# Fitting a nanobody to a bacterial TLDc domain-containing protein

A methionine near the end of a helix is the landmark of this site on a bacterial TLDc domain-containing protein. A valine and an alanine extend the hydrophobic face beside it, with charged residues, a polar loop and a strand nearby.

Target sequence: MRIVKMERRSGGCDYWAIASSSYKTSNLWGFLSQLQSNTDVLIAMAKESDMNGCLNMFHIFTVESNVYIGCVCNKFTPEKCILLKDDTRYFFKTTKQGFINLAHQWVKIYEQGPPGISIEEVSSDEWQVESMTKQDIEHYKELADRKTGLILGGTARNEKNDASIQQ

Starting nanobody: QVQLVESGGGSVQAGGSLRLSCAASGYTISNYAMAWFRQAPGKGDERVAVIITLLSATNYADSVKGRFTISQDNAKNTVYLQMNSLKPEDTALYYCASRKYGSDIDDYDNWGQGTQVTVSS

Here is the predicted structure of the unmutated complex.
């Protein structure tokens, strides 16, 4: 299950991860964070059968029915991207339909301007995007590792079995 | 107030090259998908290329892939279509169009009047 919890930066337009289930969502939330208020570009992308573009260092492209996002723009050749597309160290991958559904939800939730945004994979390549309260944000900041932002299994920290952190 | 003005059309022999320009005024292209369309006599419109300017993301019609290149110059608020290895079949009125990213409408919002390209054998 892929999960990331994001907080809106004070005085800014961008959201940053405060908690995630693994490093495998980093390229997704990094790409979304770099969009800032330009979220409607996701709707324009959703209308194209193919995608191949860059936002800063985030390369986004399609192969068959899948979307790939990696922080490799200007670092990898097109051939290297194809060779390594399934390596989760370099690329976030989801289905094209999953990305379209995620994108429409992100645009809708972003327009509400919540203190935080939650992205969860609720089943394989099926995404749910929801607003978070300030209480939710503080809860996940307490759960996440202070250096990495990782939460094991997407709920509680895997140290000392502290039931008071349980959601 | 929004206006798109094409230039660079003309006549060229097969195998030649032309570069079309589409200058936008009244808005910045950075918030738009920009496209080139063509209409040959007796045929419907064909979108030959599109660029999503924020990402520099491009897509092409199969008939022109590998021969045509769409590009942007944000400082000049202009989109280009570099057309190489031109064929007589490429003879058409070429015009540009723009669409806002968040539009729920599939149609483009603004259209230029076009520039003629004629490719002789």
């Amino acid at each position: 299950m892929r999960i990331v919890k994001m907080e809106r930066r004070s005085g800014g337009c961008d959201y940053w991860a405060i908690a995630s289930s693994s490093y495998k969502t980093s390229n997704l939330w990094g790409f979304l964070s770099q969009l800032q208020s330009n979220t409607d570009v996701l709707i324009a992308m959703a209308k194209e059968s193919d995608m191949n573009g860059c936002l800063n260092m985030f390369h986004i492209f399609t192969v068959e029915s899948n979307v790939y996002i990696g922080c490799v723009c200007n670092k990898f050749t097109p051939e290297k991207c194809i060779l390594l597309k399934d390596d989760t160290r370099y690329f976030f991958k989801t289905t094209k339909q999953g990305f379209i559904n995620l994108a429409h939800q992100w645009v809708k939730i972003y327009e509400q301007g919540p203190p935080g945004i939650s992205i969860e994979e609720v089943s394989s390549d099926e995404w749910q995007v929801e607003s978070m309260t300030k209480q939710d944000i503080e809860h996940y900041k307490e759960l996440a590792d202070r250096k990495t932002g990782l939460i094991l299994g997407g709920t509680a920290r895997n140290e000392k079995n502290d039931a008071s952190i349980q959601q | 107030q929004v206006q798109l003005v094409e230039s660079g059309g003309g006549s060229v022999q097969a195998g030649g090259s032309l570069r079309l320009s589409c200058a936008a005024s009244g808005y910045t292209i950075s918030n738009y998908a920009m496209a080139w369309f063509r209409q040959a006599p007796g045929k419907g419109d064909e979108r030959v290329a599109v660029i999503i300017t924020l990402l520099s993301a491009t897509n092409y019609a199969d008939s022109v892939k590998g021969r045509f290149t769409i590009s942007q110059d944000n400082a000049k608020n202009t989109v280009y279509l570099q057309m190489n290895s031109l064929k007589p079949e490429d003879t058409a009125l070429y015009y540009c169009a723009s669409r806002k990213y968040g539009s729920d409408i599939d149609d483009y919002d603004n259209w230029g009047q076009g520039t003629q390209v004629t490719v002789s054998s």

All structures here are predictions, and every effect on binding is calculated from them rather than measured. Numbering runs sequentially along each chain, without an antibody scheme. Each variant makes one change to the baseline, meaning the best design so far.

## L55N

This CDR2 change is strongly disfavored by the calculation. The binder's L55 rests against target V41, M45, C54 and L55, and forms a main-chain hydrogen bond with C54. With asparagine, the model finds no reliable placement for the nanobody. A polar amide probably suits this hydrophobic patch poorly.

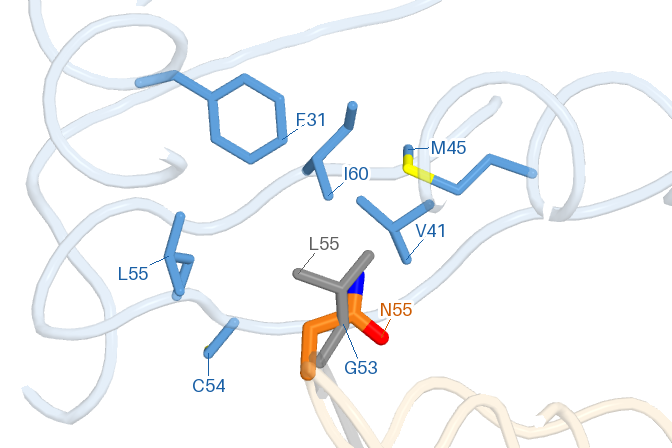
L55N overlaid on the earlier pose, with the old side chain gray, the new one orange and target residues, including V41, M45 and C54, blue. The close-ups each come from a single predicted structure, whose polar contacts are dashed; the text goes by what most predictions agree on, which may be fewer bonds.

## Y101G

By the model, Y101G in CDR3 is far less likely to bind. The tyrosine lies across target D40, V41 and A44, with a main-chain hydrogen bond to A44. The glycine variant yields no trustworthy complex, plausibly because it removes the ring covering the helix and loosens the loop.

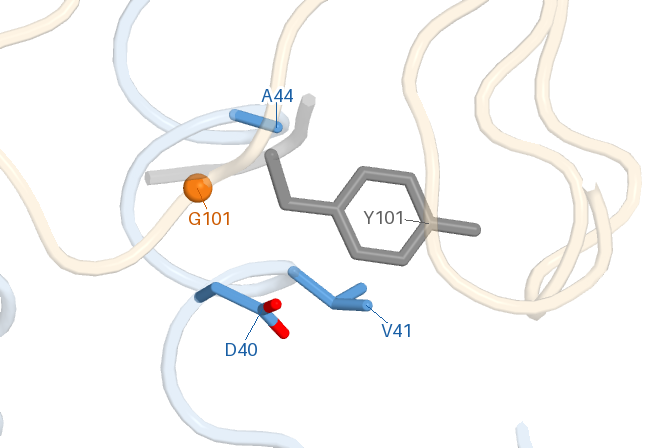
Y101G beside target D40, V41 and A44.

## S103R

The calculation is indifferent to S103R in CDR3, so serine stays. Its backbone hydrogen bond to target K47 disappears, and arginine only grazes that residue. Gains elsewhere, including a salt bridge from binder D104 to target K47 and extra CDR2 packing, bring no net advantage.

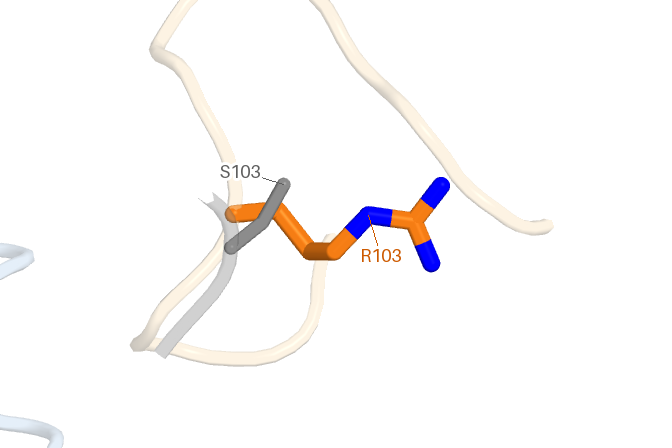
S103R, with no target residue near enough to draw.

## D104S

Next door, D104S is about as likely to bind as the baseline, by the model. Aspartate and serine both merely brush target K47, so there seems little to lose here. The change is not kept.

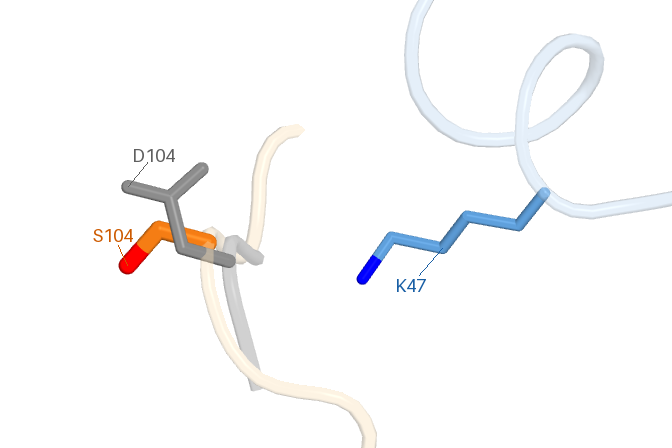
D104S near target K47.

## A57L

The calculation favors A57L in CDR2, and it becomes the baseline. Alanine hardly reaches target N52 and G53, whereas leucine packs against both, along with M45 and M51. The larger side chain apparently fills unused space between helix and strand. A salt bridge also appears between binder K65 and target D50.

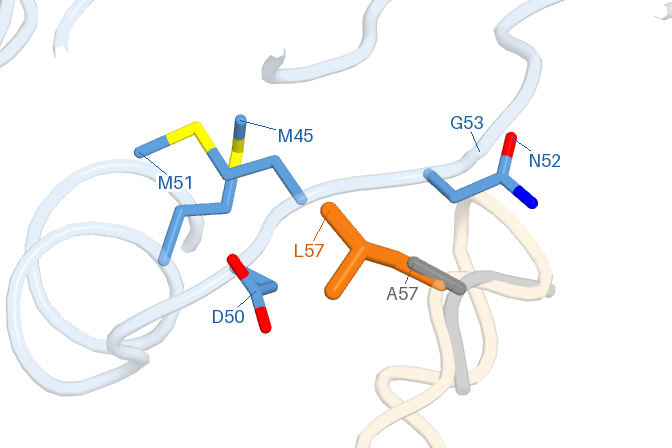
A57L among target M45, M51, N52 and G53.

## G102D

G102D in CDR3 is disfavored by the calculation and dropped. Glycine makes only glancing contact with target D40, I43 and A44. Aspartate puts a negative charge beside target D40, making repulsion the likely cost.

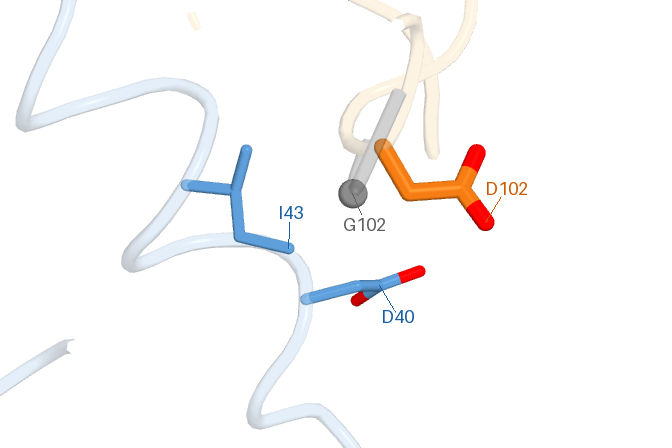
G102D beside target D40 and I43.

## G102R

With G102R, the model finds the nanobody more likely to bind, and the change is carried forward. Where glycine offers almost nothing, arginine lies along target D40 and I43, forms salt bridges with D40 and E111, and makes a backbone hydrogen bond to K47. Binder I105 also gains contact with target K47. Together with the aspartate result, this suggests that matching the acidic pair matters.

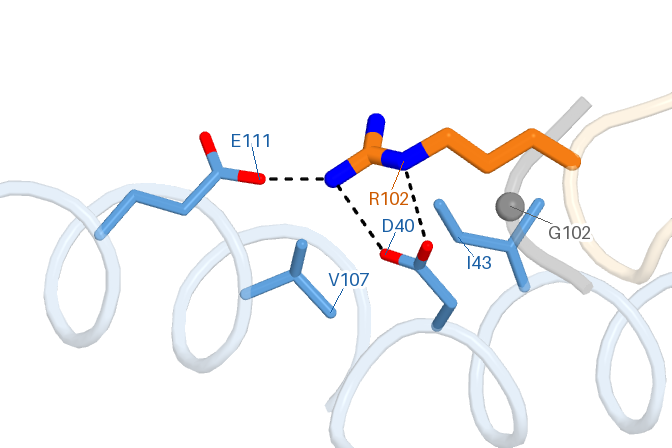
G102R with target D40, I43, V107 and E111.

## N59P

N59P in CDR2 is heavily disfavored by the calculation. Asparagine hydrogen-bonds to target E48 and S49 and touches D50, while proline only leans on E48. Binder T58 also loses its main-chain hydrogen bond with target N52, and binder I52 and L57 lose some packing. Proline probably distorts this stretch as well as removing the amide, and asparagine stays.

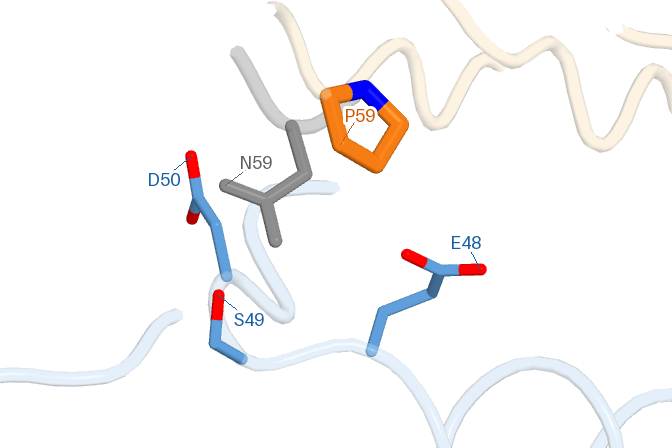
N59P against target E48, S49 and D50.

## I52V

The model rates I52V, also in CDR2, much less likely to bind. Isoleucine sits against target A44 and M45, but valine only skims V41 and A44. Although just one carbon smaller, it seems too short to fill the space, so isoleucine is retained.

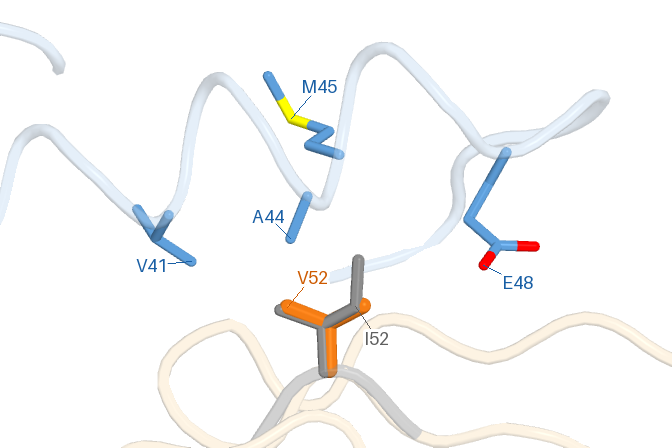
I52V facing target V41, A44, M45 and E48.

## S103N

S103N is neither favored nor disfavored by the calculation, and is set aside. Like arginine, asparagine gives up the backbone hydrogen bond to target K47 and keeps only marginal contact. That bond appears to be dispensable.

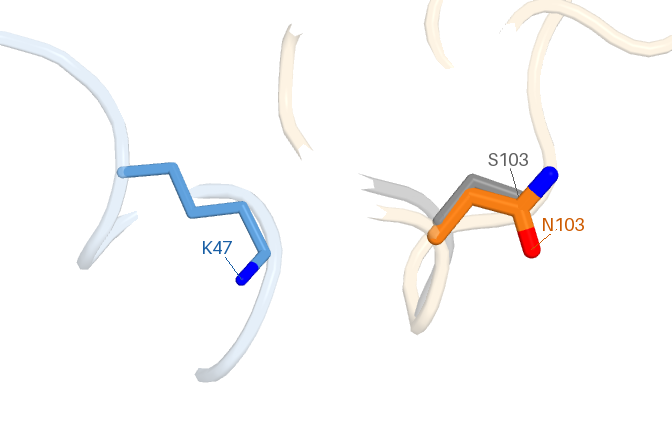
S103N near target K47.

## R102K

Swapping to lysine at 102 makes binding less likely, by the model, so arginine stays. Lysine keeps the same packing, the backbone hydrogen bond and the salt bridges to target D40 and E111, though binder L55 loses touch with target F31. The contacts at 102 do not explain the difference.

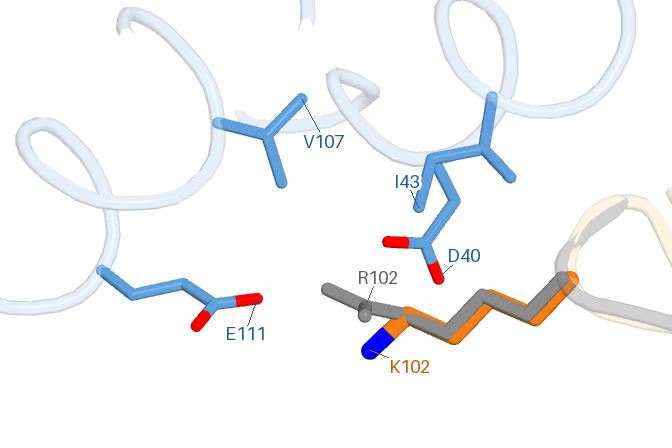
R102K with target D40, I43, V107 and E111.

## L57Q

L57Q is favored by the calculation and becomes the new baseline. Glutamine gives up leucine's contacts with target M45 and G53, keeps M51 and N52, and adds hydrogen bonds to the backbone of D50 and N52. Binder N59 trades its hydrogen bond to target E48 for one to the D50 backbone.

Binder T58 loses its main-chain bond with target N52, and binder L55 parts from target L55. The new hydrogen bonds presumably outweigh these losses, suggesting that this space offers polar partners that leucine cannot use.

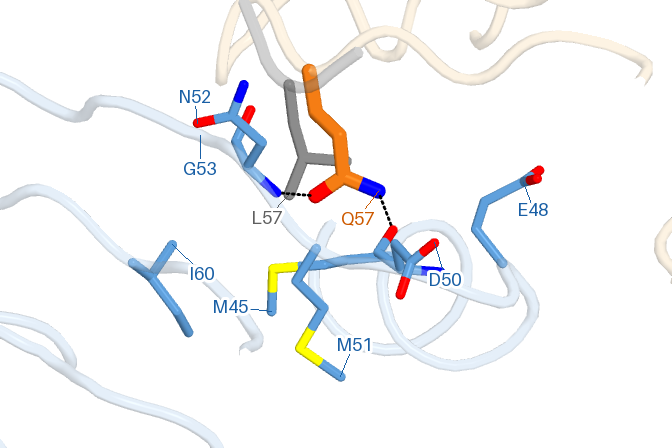
L57Q among target M45, D50, M51, N52 and G53.

## L55P

The calculation strongly disfavors L55P. In this baseline, leucine contacts target F31, V41 and M45 and pairs its backbone with C54. With proline, no dependable binding arrangement emerges. Proline has less reach and no backbone NH, so it may spoil both the packing and the pairing.

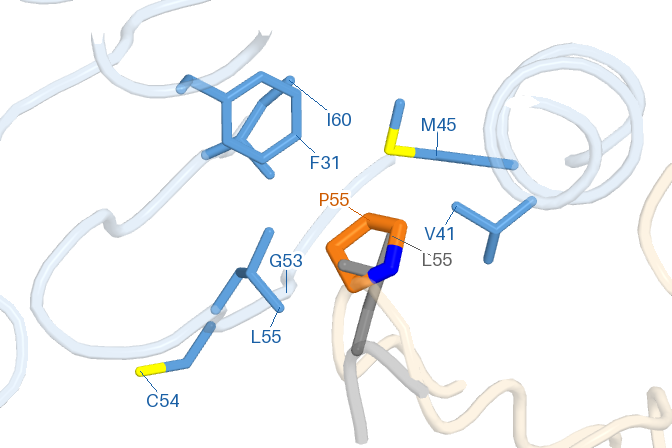
L55P overlaid on the earlier pose, near target F31, V41, M45 and C54.

## R102H

R102H lowers the modelled likelihood of binding and is discarded. Arginine's packing and its salt bridges to target D40 and E111 vanish, leaving histidine in faint contact with D40, I43 and K47. Being shorter and mostly uncharged at neutral pH, histidine is probably unable to bridge the two acids.

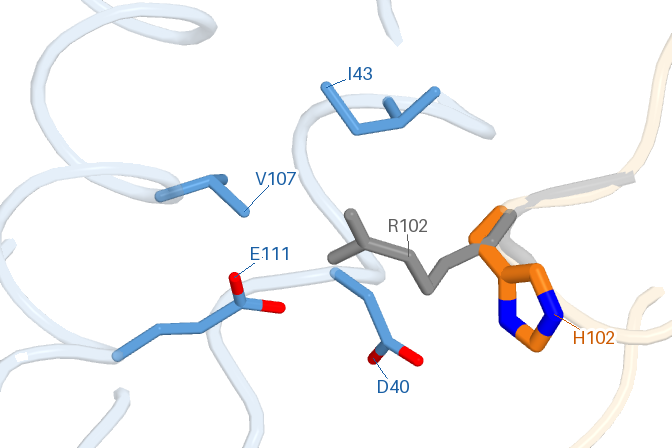
R102H with target D40, I43, V107 and E111.

## D106S

By the model, D106S in CDR3 leaves the chance of binding essentially unchanged, and the baseline stands. Neither residue has a lasting contact with the target. A salt bridge between binder D104 and target K47, present in this baseline, is lost without evident cost.

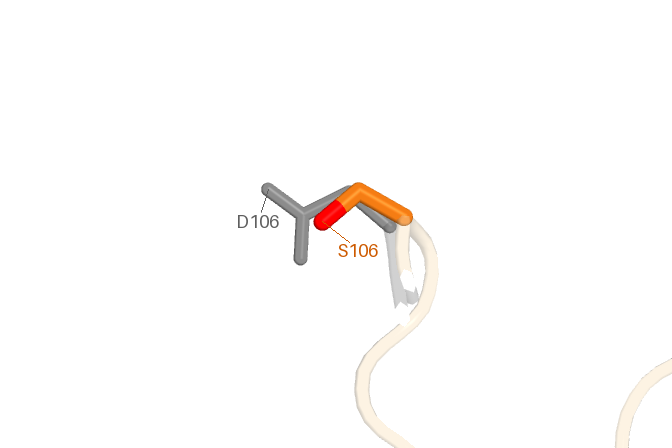
D106S, with no target residue close enough to show.

## L55T

L55T is disfavored by the calculation, though less severely than the asparagine and proline changes here. Threonine preserves the main-chain bond with target C54 and touches M45, G53 and C54, but loses F31 and V41. Binder Q57 gains contact with target M45, while binder R102 loses target I43. Leucine stays, and all three replacements point to a need for its hydrophobic reach.

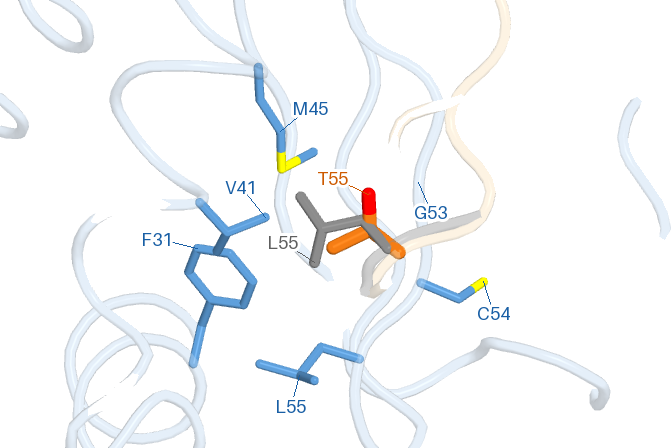
L55T among target F31, V41, M45, G53 and C54.

## Q57N

Q57N is more likely to bind, by the model, and is kept. Asparagine retains glutamine's hydrogen bonds to the backbone of target D50 and N52 and adds one to G53. It also packs against target M45 and G53 as well as M51 and N52. Nearby, binder T58 gains hydrogen bonds to target N52, and binder L55 meets target G53. The shorter amide seems to allow a closer fit, combining leucine's packing with glutamine's polar contacts.

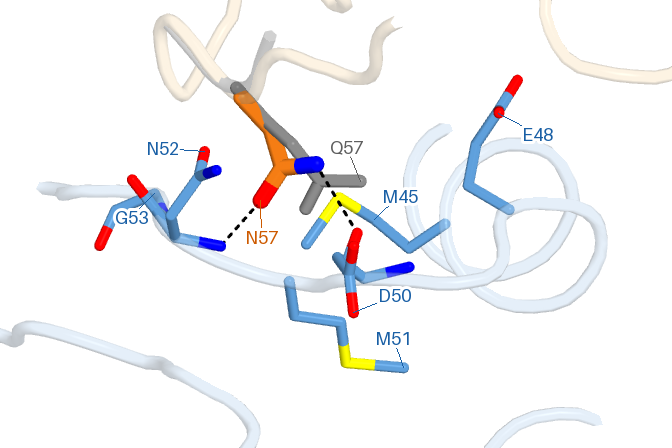
Q57N among target M45, D50, M51, N52 and G53.

## The resulting design

The best design carries A57N and G102R. The calculation strongly favors it over the starting nanobody, and its interface is predicted with confidence.

Final sequence: QVQLVESGGGSVQAGGSLRLSCAASGYTISNYAMAWFRQAPGKGDERVAVIITLLSNTNYADSVKGRFTISQDNAKNTVYLQMNSLKPEDTALYYCASRKYRSDIDDYDNWGQGTQVTVSS

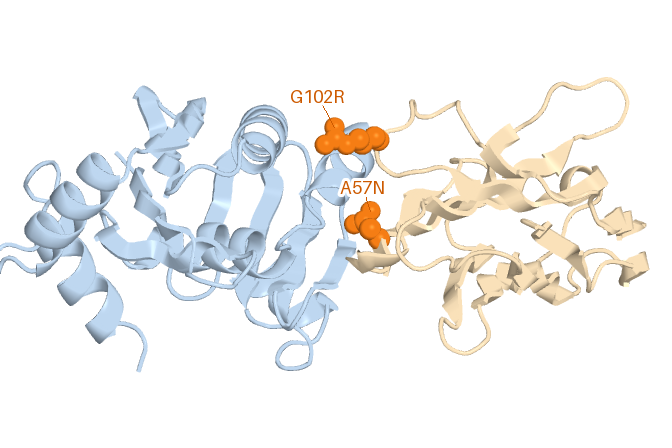
The whole final complex, with the target pale blue, the binder pale orange and the changed side chains, N57 and R102, as orange spheres.

## What this target wants from a binder

The predictions favor hydrophobic cover over target V41, A44 and M45, supplied by binder I52, L55 and Y101. Binder L55 also reaches target F31 and pairs with the backbone of C54.

Along target E48 to G53, they favor hydrogen-bonding side chains that fit closely. Asparagine does best of the residues tried at binder position 57, and binder N59 bonds to the same loop. Facing target D40 and E111, they favor arginine at binder position 102, where neither lysine nor histidine is an equal substitute.

By the model, the things to avoid are smaller or polar residues at the hydrophobic anchors, proline at binder positions 55 and 59, and a negative charge at 102. The changes tried at binder positions 103, 104 and 106 make little difference, even when contacts with target K47 come and go.